Mutating a minibinder against a bacterial DUF2283 protein

A lone tyrosine lay among acidic and aliphatic side chains in the binding site of the target, a bacterial DUF2283 domain-containing protein. The starting design, a 77-residue minibinder, covered this largely strand-built surface with its first two helices and the loop between them. All structures and binding effects here were computed, not measured, and may be mistaken.

Target sequence: MKLEYDAEADAAYIRLSDKLSHQTEEESDVCIVDYDEKGHVVAIELLSVFGFAGTSLYALVQKGLLSSENAESLLRELRNALVTA

Starting binder, the first reference: MSEEEFYRVLFRVLFRVLRRIYGKRASAESLFELHREHARYMKKNRITNPEEMIEALYRNFPDFSKEELKEAYEEAR

Backbone model:
Amino acid sequence: MKLEYDAEADAAYIRLSDKLSHQTEEESDVCIVDYDEKGHVVAIELLSVFGFAGTSLYALVQKGLLSSENAESLLRELRNALVTA
Amino acid sequence: MSEEEFYRVLFRVLFRVLRRIYGKRASAESLFELHREHARYMKKNRITNPEEMIEALYRNFPDFSKEELKEAYEEAR
Repeated sequence: MKLEYDAEADAAYIRLSDKLSHQTEEESDVCIVDYDEKGHVVAIELLSVFGFAGTSLYALVQKGLLSSENAESLLRELRNALVTA
Repeated sequence: MSEEEFYRVLFRVLFRVLRRIYGKRASAESLFELHREHARYMKKNRITNPEEMIEALYRNFPDFSKEELKEAYEEAR
């Protein structure tokens, strides 16, 4: 799992798998998700991370696309990135 | 429009452009790199309005007409 945060854009890129993206969907106006051939999440791009990262990640948890443990880990990493940015 | 709103709209316009080029294979990784490049360019050049956004996008995507880019903007706003 790899996370990059860009403070100028307030955007984060999260890679969950090295599998190839088969389909990309705009899940909200602040969340784009790459899926593999079987519909598993391989990557996430988040916008407006300061205000909406939790909302975006927990929406994916609610759909069964991301575990709550992974969402909490990602939010900790994003919080740390916001502090150091 | 606000700076935050401008960059959210920019992001959505870029996604629609990538979708036109690559279809379902437009990826979050490609969009993230493209988005941060364009955001940096527009901040450096003090681009803060839709007309200048479309001009910059046309320079980078000359295969798209300005009308196609304006349509993507209207869908994104």

Under binder mutation Phe32 to Arg, the interface was predicted to become weaker. From the second helix, the ring had rested against target Glu4, Asp6, Ala11, Ala12, Tyr13 and Glu45. The variant could not be placed reliably, suggesting that this patch suited a ring better than a positive charge, despite its acids.

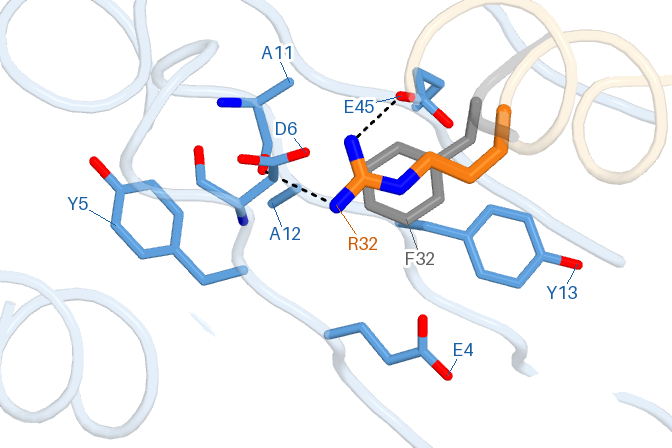
Binder Phe32 to Arg near target Ala11, Tyr13 and Glu45, with the old side chain gray, the new one orange and target residues blue. In every panel, a dashed line is a polar contact in that particular model; the text goes by what most predictions agree on, which may be fewer bonds.

Logged binder Ser27 to Lys and Leu31 to Tyr. Predicted affinity for the target: maintained. Loop position 27 still only grazed the target, while the tyrosine in the second helix kept leucine's contact with target Ile32 and reached Thr24. Binder Phe15 lost Thr24, perhaps offsetting that gain. Neither mutation was kept.

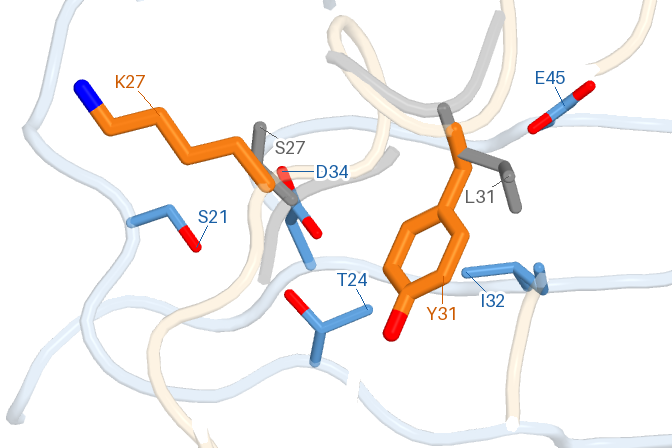
Binder Ser27 to Lys and Leu31 to Tyr near target Thr24, Ile32 and Asp34.

Tagged Arg8 to His and Phe11 to Met in the first helix; the binder was expected to bind about as before. Histidine traded target Leu47 for Val30 and a hydrogen bond to Ser48. Methionine still covered target Ile32 and Leu47, plausibly standing in for the hydrophobic ring. The reference stayed.

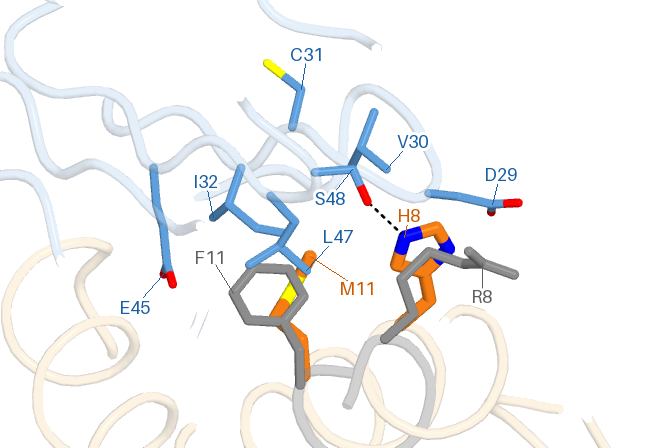
Binder Arg8 to His and Phe11 to Met near target Val30, Ile32, Leu47 and Ser48.

With binder Phe15 to Val and Ala26 to Tyr, the modelled interface weakened. Phe15, on the first helix, had spanned target Thr24, Glu26 and Ile32, and the loop backbone at Ala26 had hydrogen-bonded to Thr24. No dependable binding geometry emerged, so either lost packing or a crowded loop could have been responsible.

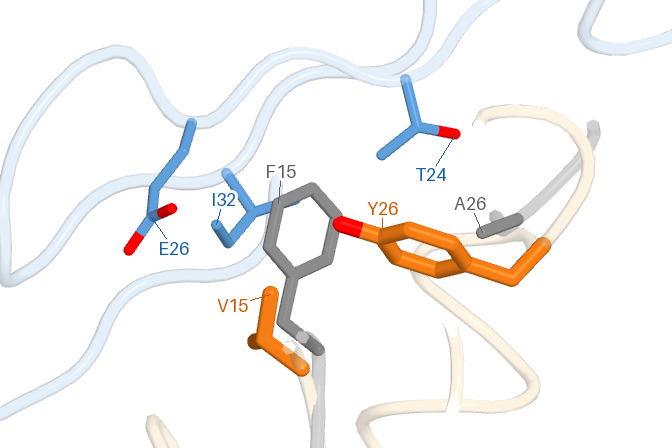
Binder Phe15 to Val and Ala26 to Tyr near target Thr24, Glu26 and Ile32.

Logged binder Ser27 to Leu. Predicted affinity: much worse. The serine had only skimmed target Ser21, Thr24 and Asp34, and the variant's placement was uncertain. A greasy side chain may have suited this polar edge poorly, but such light contacts did not explain the size of the drop.

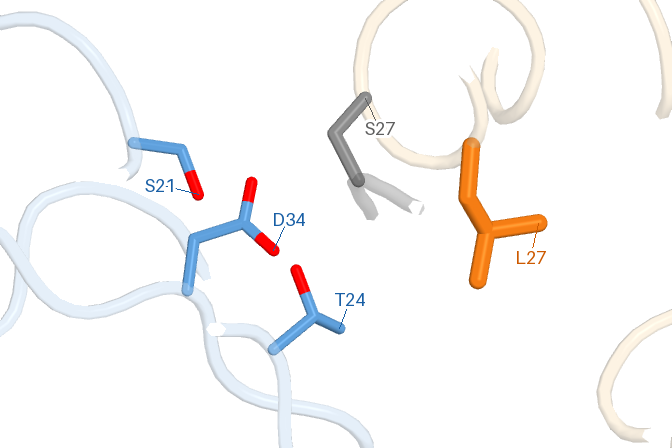
Binder Ser27 to Leu, overlaid on the earlier pose, near target Ser21, Thr24 and Asp34.

Under Glu29 to Gln in the binder's second helix, the computed interface became far stronger. The residue stayed against target Tyr13 but gave up its salt bridge to Arg15. Among other shifts, binder Ala28 reached target Tyr13, and binder His35 hydrogen-bonded to target Glu45. Shedding a negative charge near an acidic target may have helped in this particular background. This variant became the reference.

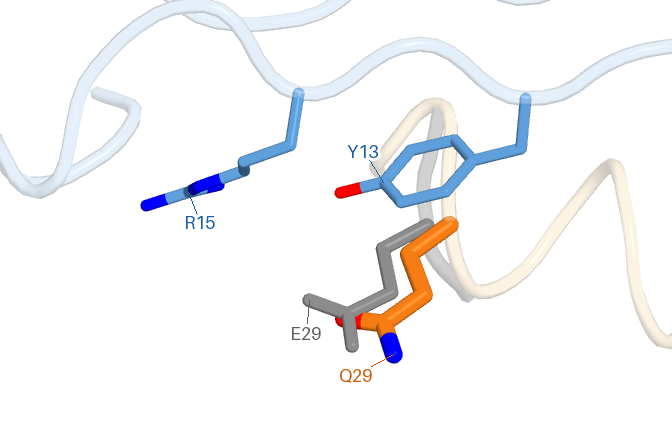
Binder Glu29 to Gln near target Tyr13 and Arg15.

Tagged Leu34 to Glu and His35 to Tyr in the second helix; the binder was predicted to bind less readily. Tyrosine lay against target Ala9, Ala11 and Leu47 but lacked histidine's hydrogen bond to Glu45. Position 34 made no lasting contact in either form. The cost could have come from the lost bond or the added negative charge.

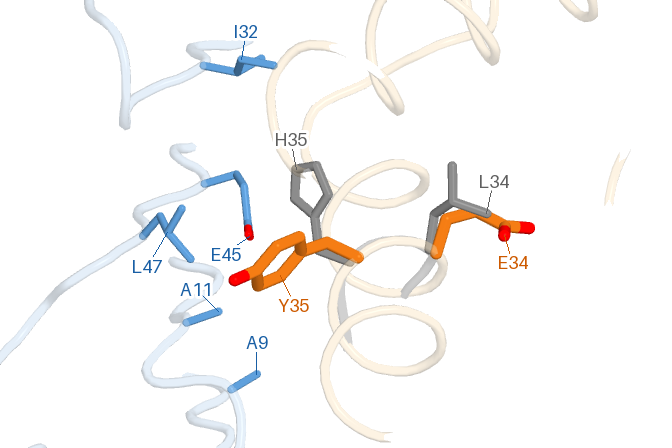
Binder Leu34 to Glu and His35 to Tyr near target Ala9, Ala11, Glu45 and Leu47.

With Ala39 to Val and Arg40 to Lys, farther along the same binder helix, the predicted interface grew weaker. Valine touched target Ala9 as alanine had, while lysine lost arginine's salt bridges to target Asp6 and Glu8. Binder Phe15 and Leu31 also came away from target Ile32. Both mutations were set aside.

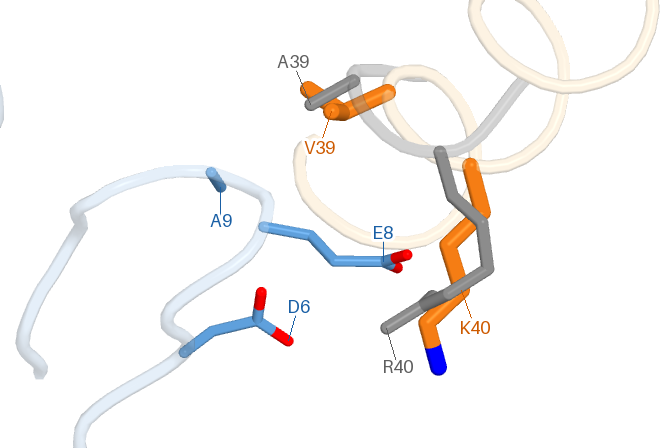
Binder Ala39 to Val and Arg40 to Lys near target Asp6, Glu8 and Ala9.

Logged binder Gln29 to Glu and Ala39 to Val. Computed affinity: worsened. Glutamate remained on target Tyr13 without recovering the Arg15 salt bridge, valine remained on target Ala9, and binder His35 lost its bond to target Glu45. Valine had now appeared in two losing pairs, though never alone.

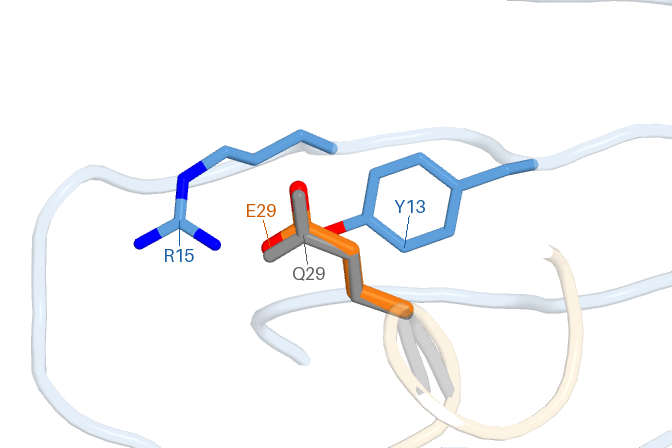
Binder Gln29 to Glu near target Tyr13 and Arg15.

Tagged Leu31 to His and Arg40 to Lys; the binder was now expected to bind more readily. Histidine preserved the contact with target Ile32 and added packing and a hydrogen bond to Glu45, a bond that binder His35 gave up. This time lysine held both salt bridges to target Asp6 and Glu8, and binder Arg8 gained one to target Asp29. A polar ring seemed well matched to the border between a hydrophobic residue and an acid, although its share was not isolated. Both mutations entered the reference.

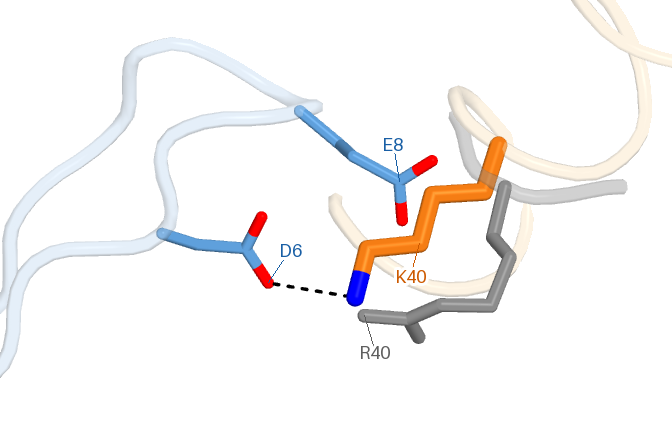
Binder Arg40 to Lys near target Asp6 and Glu8.

Under binder Phe11 to Leu and Phe15 to Lys, the modelled interface became far weaker. Leucine retained target Ile32 and Leu47 but no longer reached Asp29, Val30 or Glu45. Lysine lost target Thr24, and the salt bridge from binder Arg16 to target Glu26 disappeared. The two rings apparently covered the site more broadly than their replacements could.

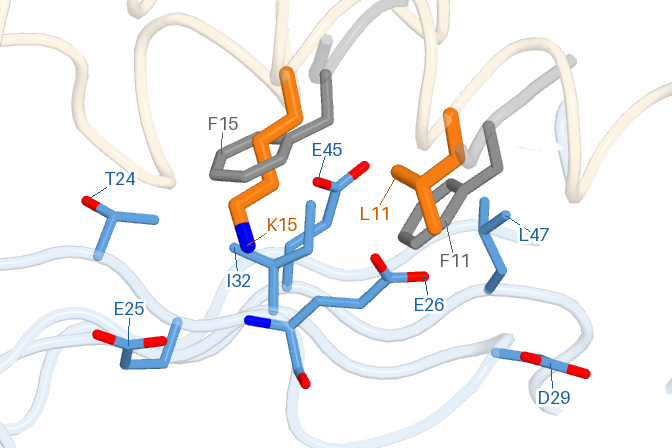
Binder Phe11 to Leu and Phe15 to Lys near target Thr24, Glu26, Ile32 and Leu47.

Logged binder Phe11 to Ile and Arg36 to Asn. Predicted affinity: sharply worsened. Of the ring's target partners, isoleucine kept only Leu47. In the second helix, asparagine still touched target Asp6 but, being neutral, could not replace the salt bridge. Lost packing and lost charge pairing may both have mattered.

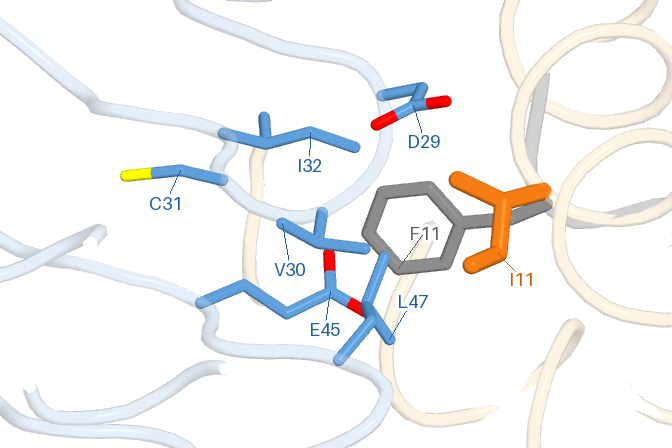
Binder Phe11 to Ile near target Val30, Ile32, Glu45 and Leu47.

Tagged Ser27 to Thr and His35 to Tyr; the binder was predicted to bind more readily. Threonine stayed at the fringe of the site, tyrosine added target Ala11 to the existing Leu47 contact, and binder Ala28 reached target Ile32. Unlike the earlier Tyr35, this one displaced no hydrogen bond, since binder His31 now served target Glu45. That might explain the reversal, though the accompanying mutation also differed. The pair was carried forward.

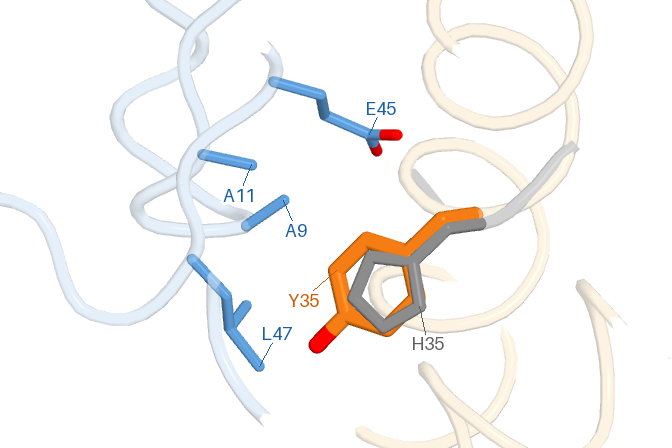
Binder His35 to Tyr near target Ala9, Ala11, Glu45 and Leu47.

With binder Lys24 to Arg and Phe32 to Pro, the computed interface weakened greatly. Lys24, in the loop, had no persistent target partner, whereas Phe32 had supplied broad packing and a backbone hydrogen bond to target Glu45. The variant found no trustworthy orientation. Proline, which lacks both an aromatic ring and a backbone NH and tends to disrupt helices, was the likelier cause.

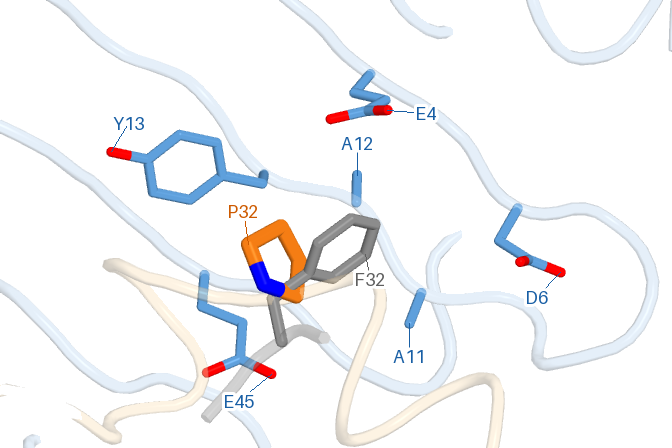
Binder Phe32 to Pro, overlaid on the earlier pose, near target Ala11, Tyr13 and Glu45.

Logged binder His31 to Asn. Expected affinity: worsened. Asparagine touched target Ile32 and Glu45 and hydrogen-bonded to the latter, just as histidine had. The contacts left the loss unexplained, but suggested that histidine offered more than the bond alone.

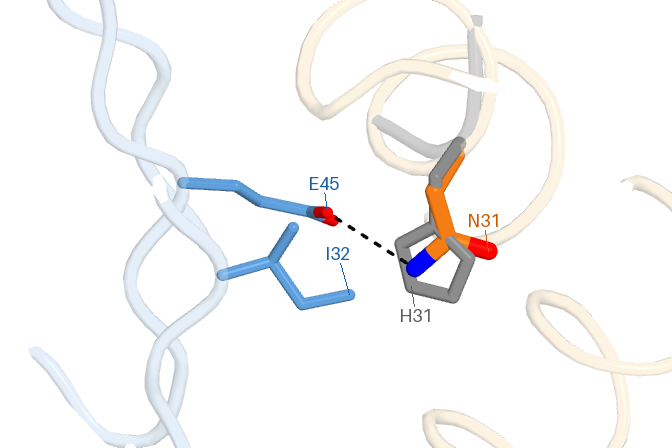
Binder His31 to Asn near target Ile32 and Glu45.

Tagged Gln29 to Glu and Ala72 to Met; the modelled binder now bound more readily. Glutamate stayed on target Tyr13 and lost the hydrogen bond that glutamine had by then formed to Arg15. Position 72, in the fourth helix, had no steady contact before or after. The contacts did not account for the gain, which cautioned against any general preference for glutamine at 29. This variant became the reference.

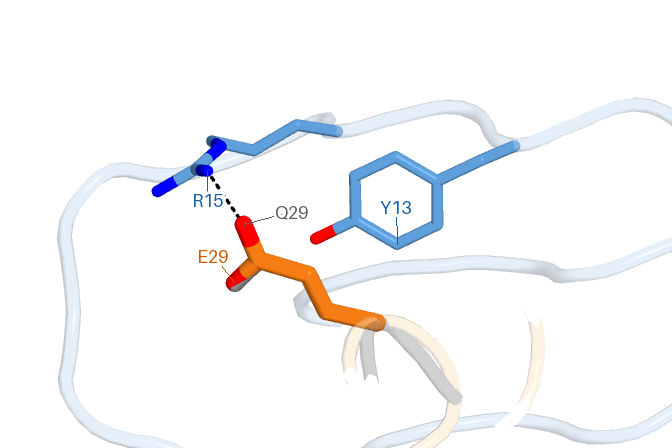
Binder Gln29 to Glu near target Tyr13 and Arg15.

Under binder Arg19 to Lys and Phe64 to Val, the predicted interface became neither clearly stronger nor weaker. Lysine, on the first helix, lost arginine's hydrogen bond to the backbone of target Thr24, hinting that the bond was dispensable. Loop position 64 did not engage the target in either form. The reference stood.

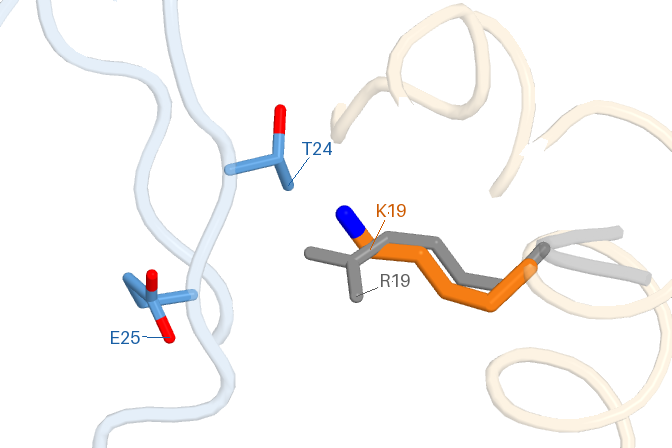
Binder Arg19 to Lys near target Thr24 and Glu25.

The best design overall carried Ser27 to Thr, Leu31 to His, His35 to Tyr, Arg40 to Lys and Ala72 to Met, with Glu29 restored. Its predicted binding was far better than that of the start, and its interface was modelled with confidence.

Final binder: MSEEEFYRVLFRVLFRVLRRIYGKRATAESHFELYREHAKYMKKNRITNPEEMIEALYRNFPDFSKEELKEMYEEAR

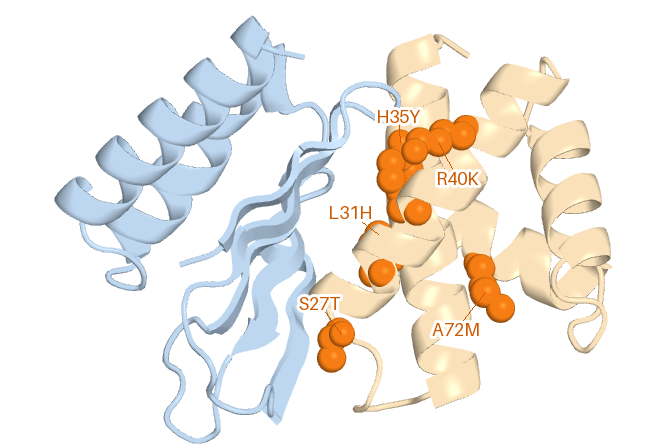
The whole final complex, with the target pale blue, the binder pale orange and side chains that differ from the start as orange spheres.

The predictions favored a binder with a broad hydrophobic center: Phe32 against target Ala11, Tyr13 and Glu45, Phe11 across target Val30, Ile32 and Leu47, and Phe15 over target Thr24, Glu26 and Ile32. Beside these, they favored histidine at binder position 31 to pack and hydrogen-bond at target Glu45 and, with that in place, tyrosine at 35. Positive side chains at binder positions 8, 16, 36 and 40 met the target's acidic rim of Asp29, Glu26, Glu4 and Asp6. Binder position 27 suited a polar residue, while the choice of glutamate or glutamine at 29 depended on the surrounding sequence.

The predictions disfavored binder Arg32, Leu27 and Asn31, each tested alone. Less certainly, because they came in pairs, they argued against Pro32, Leu or Ile at 11 (where Met was tolerated), Val or Lys at 15, Glu34, Asn36 and Val39.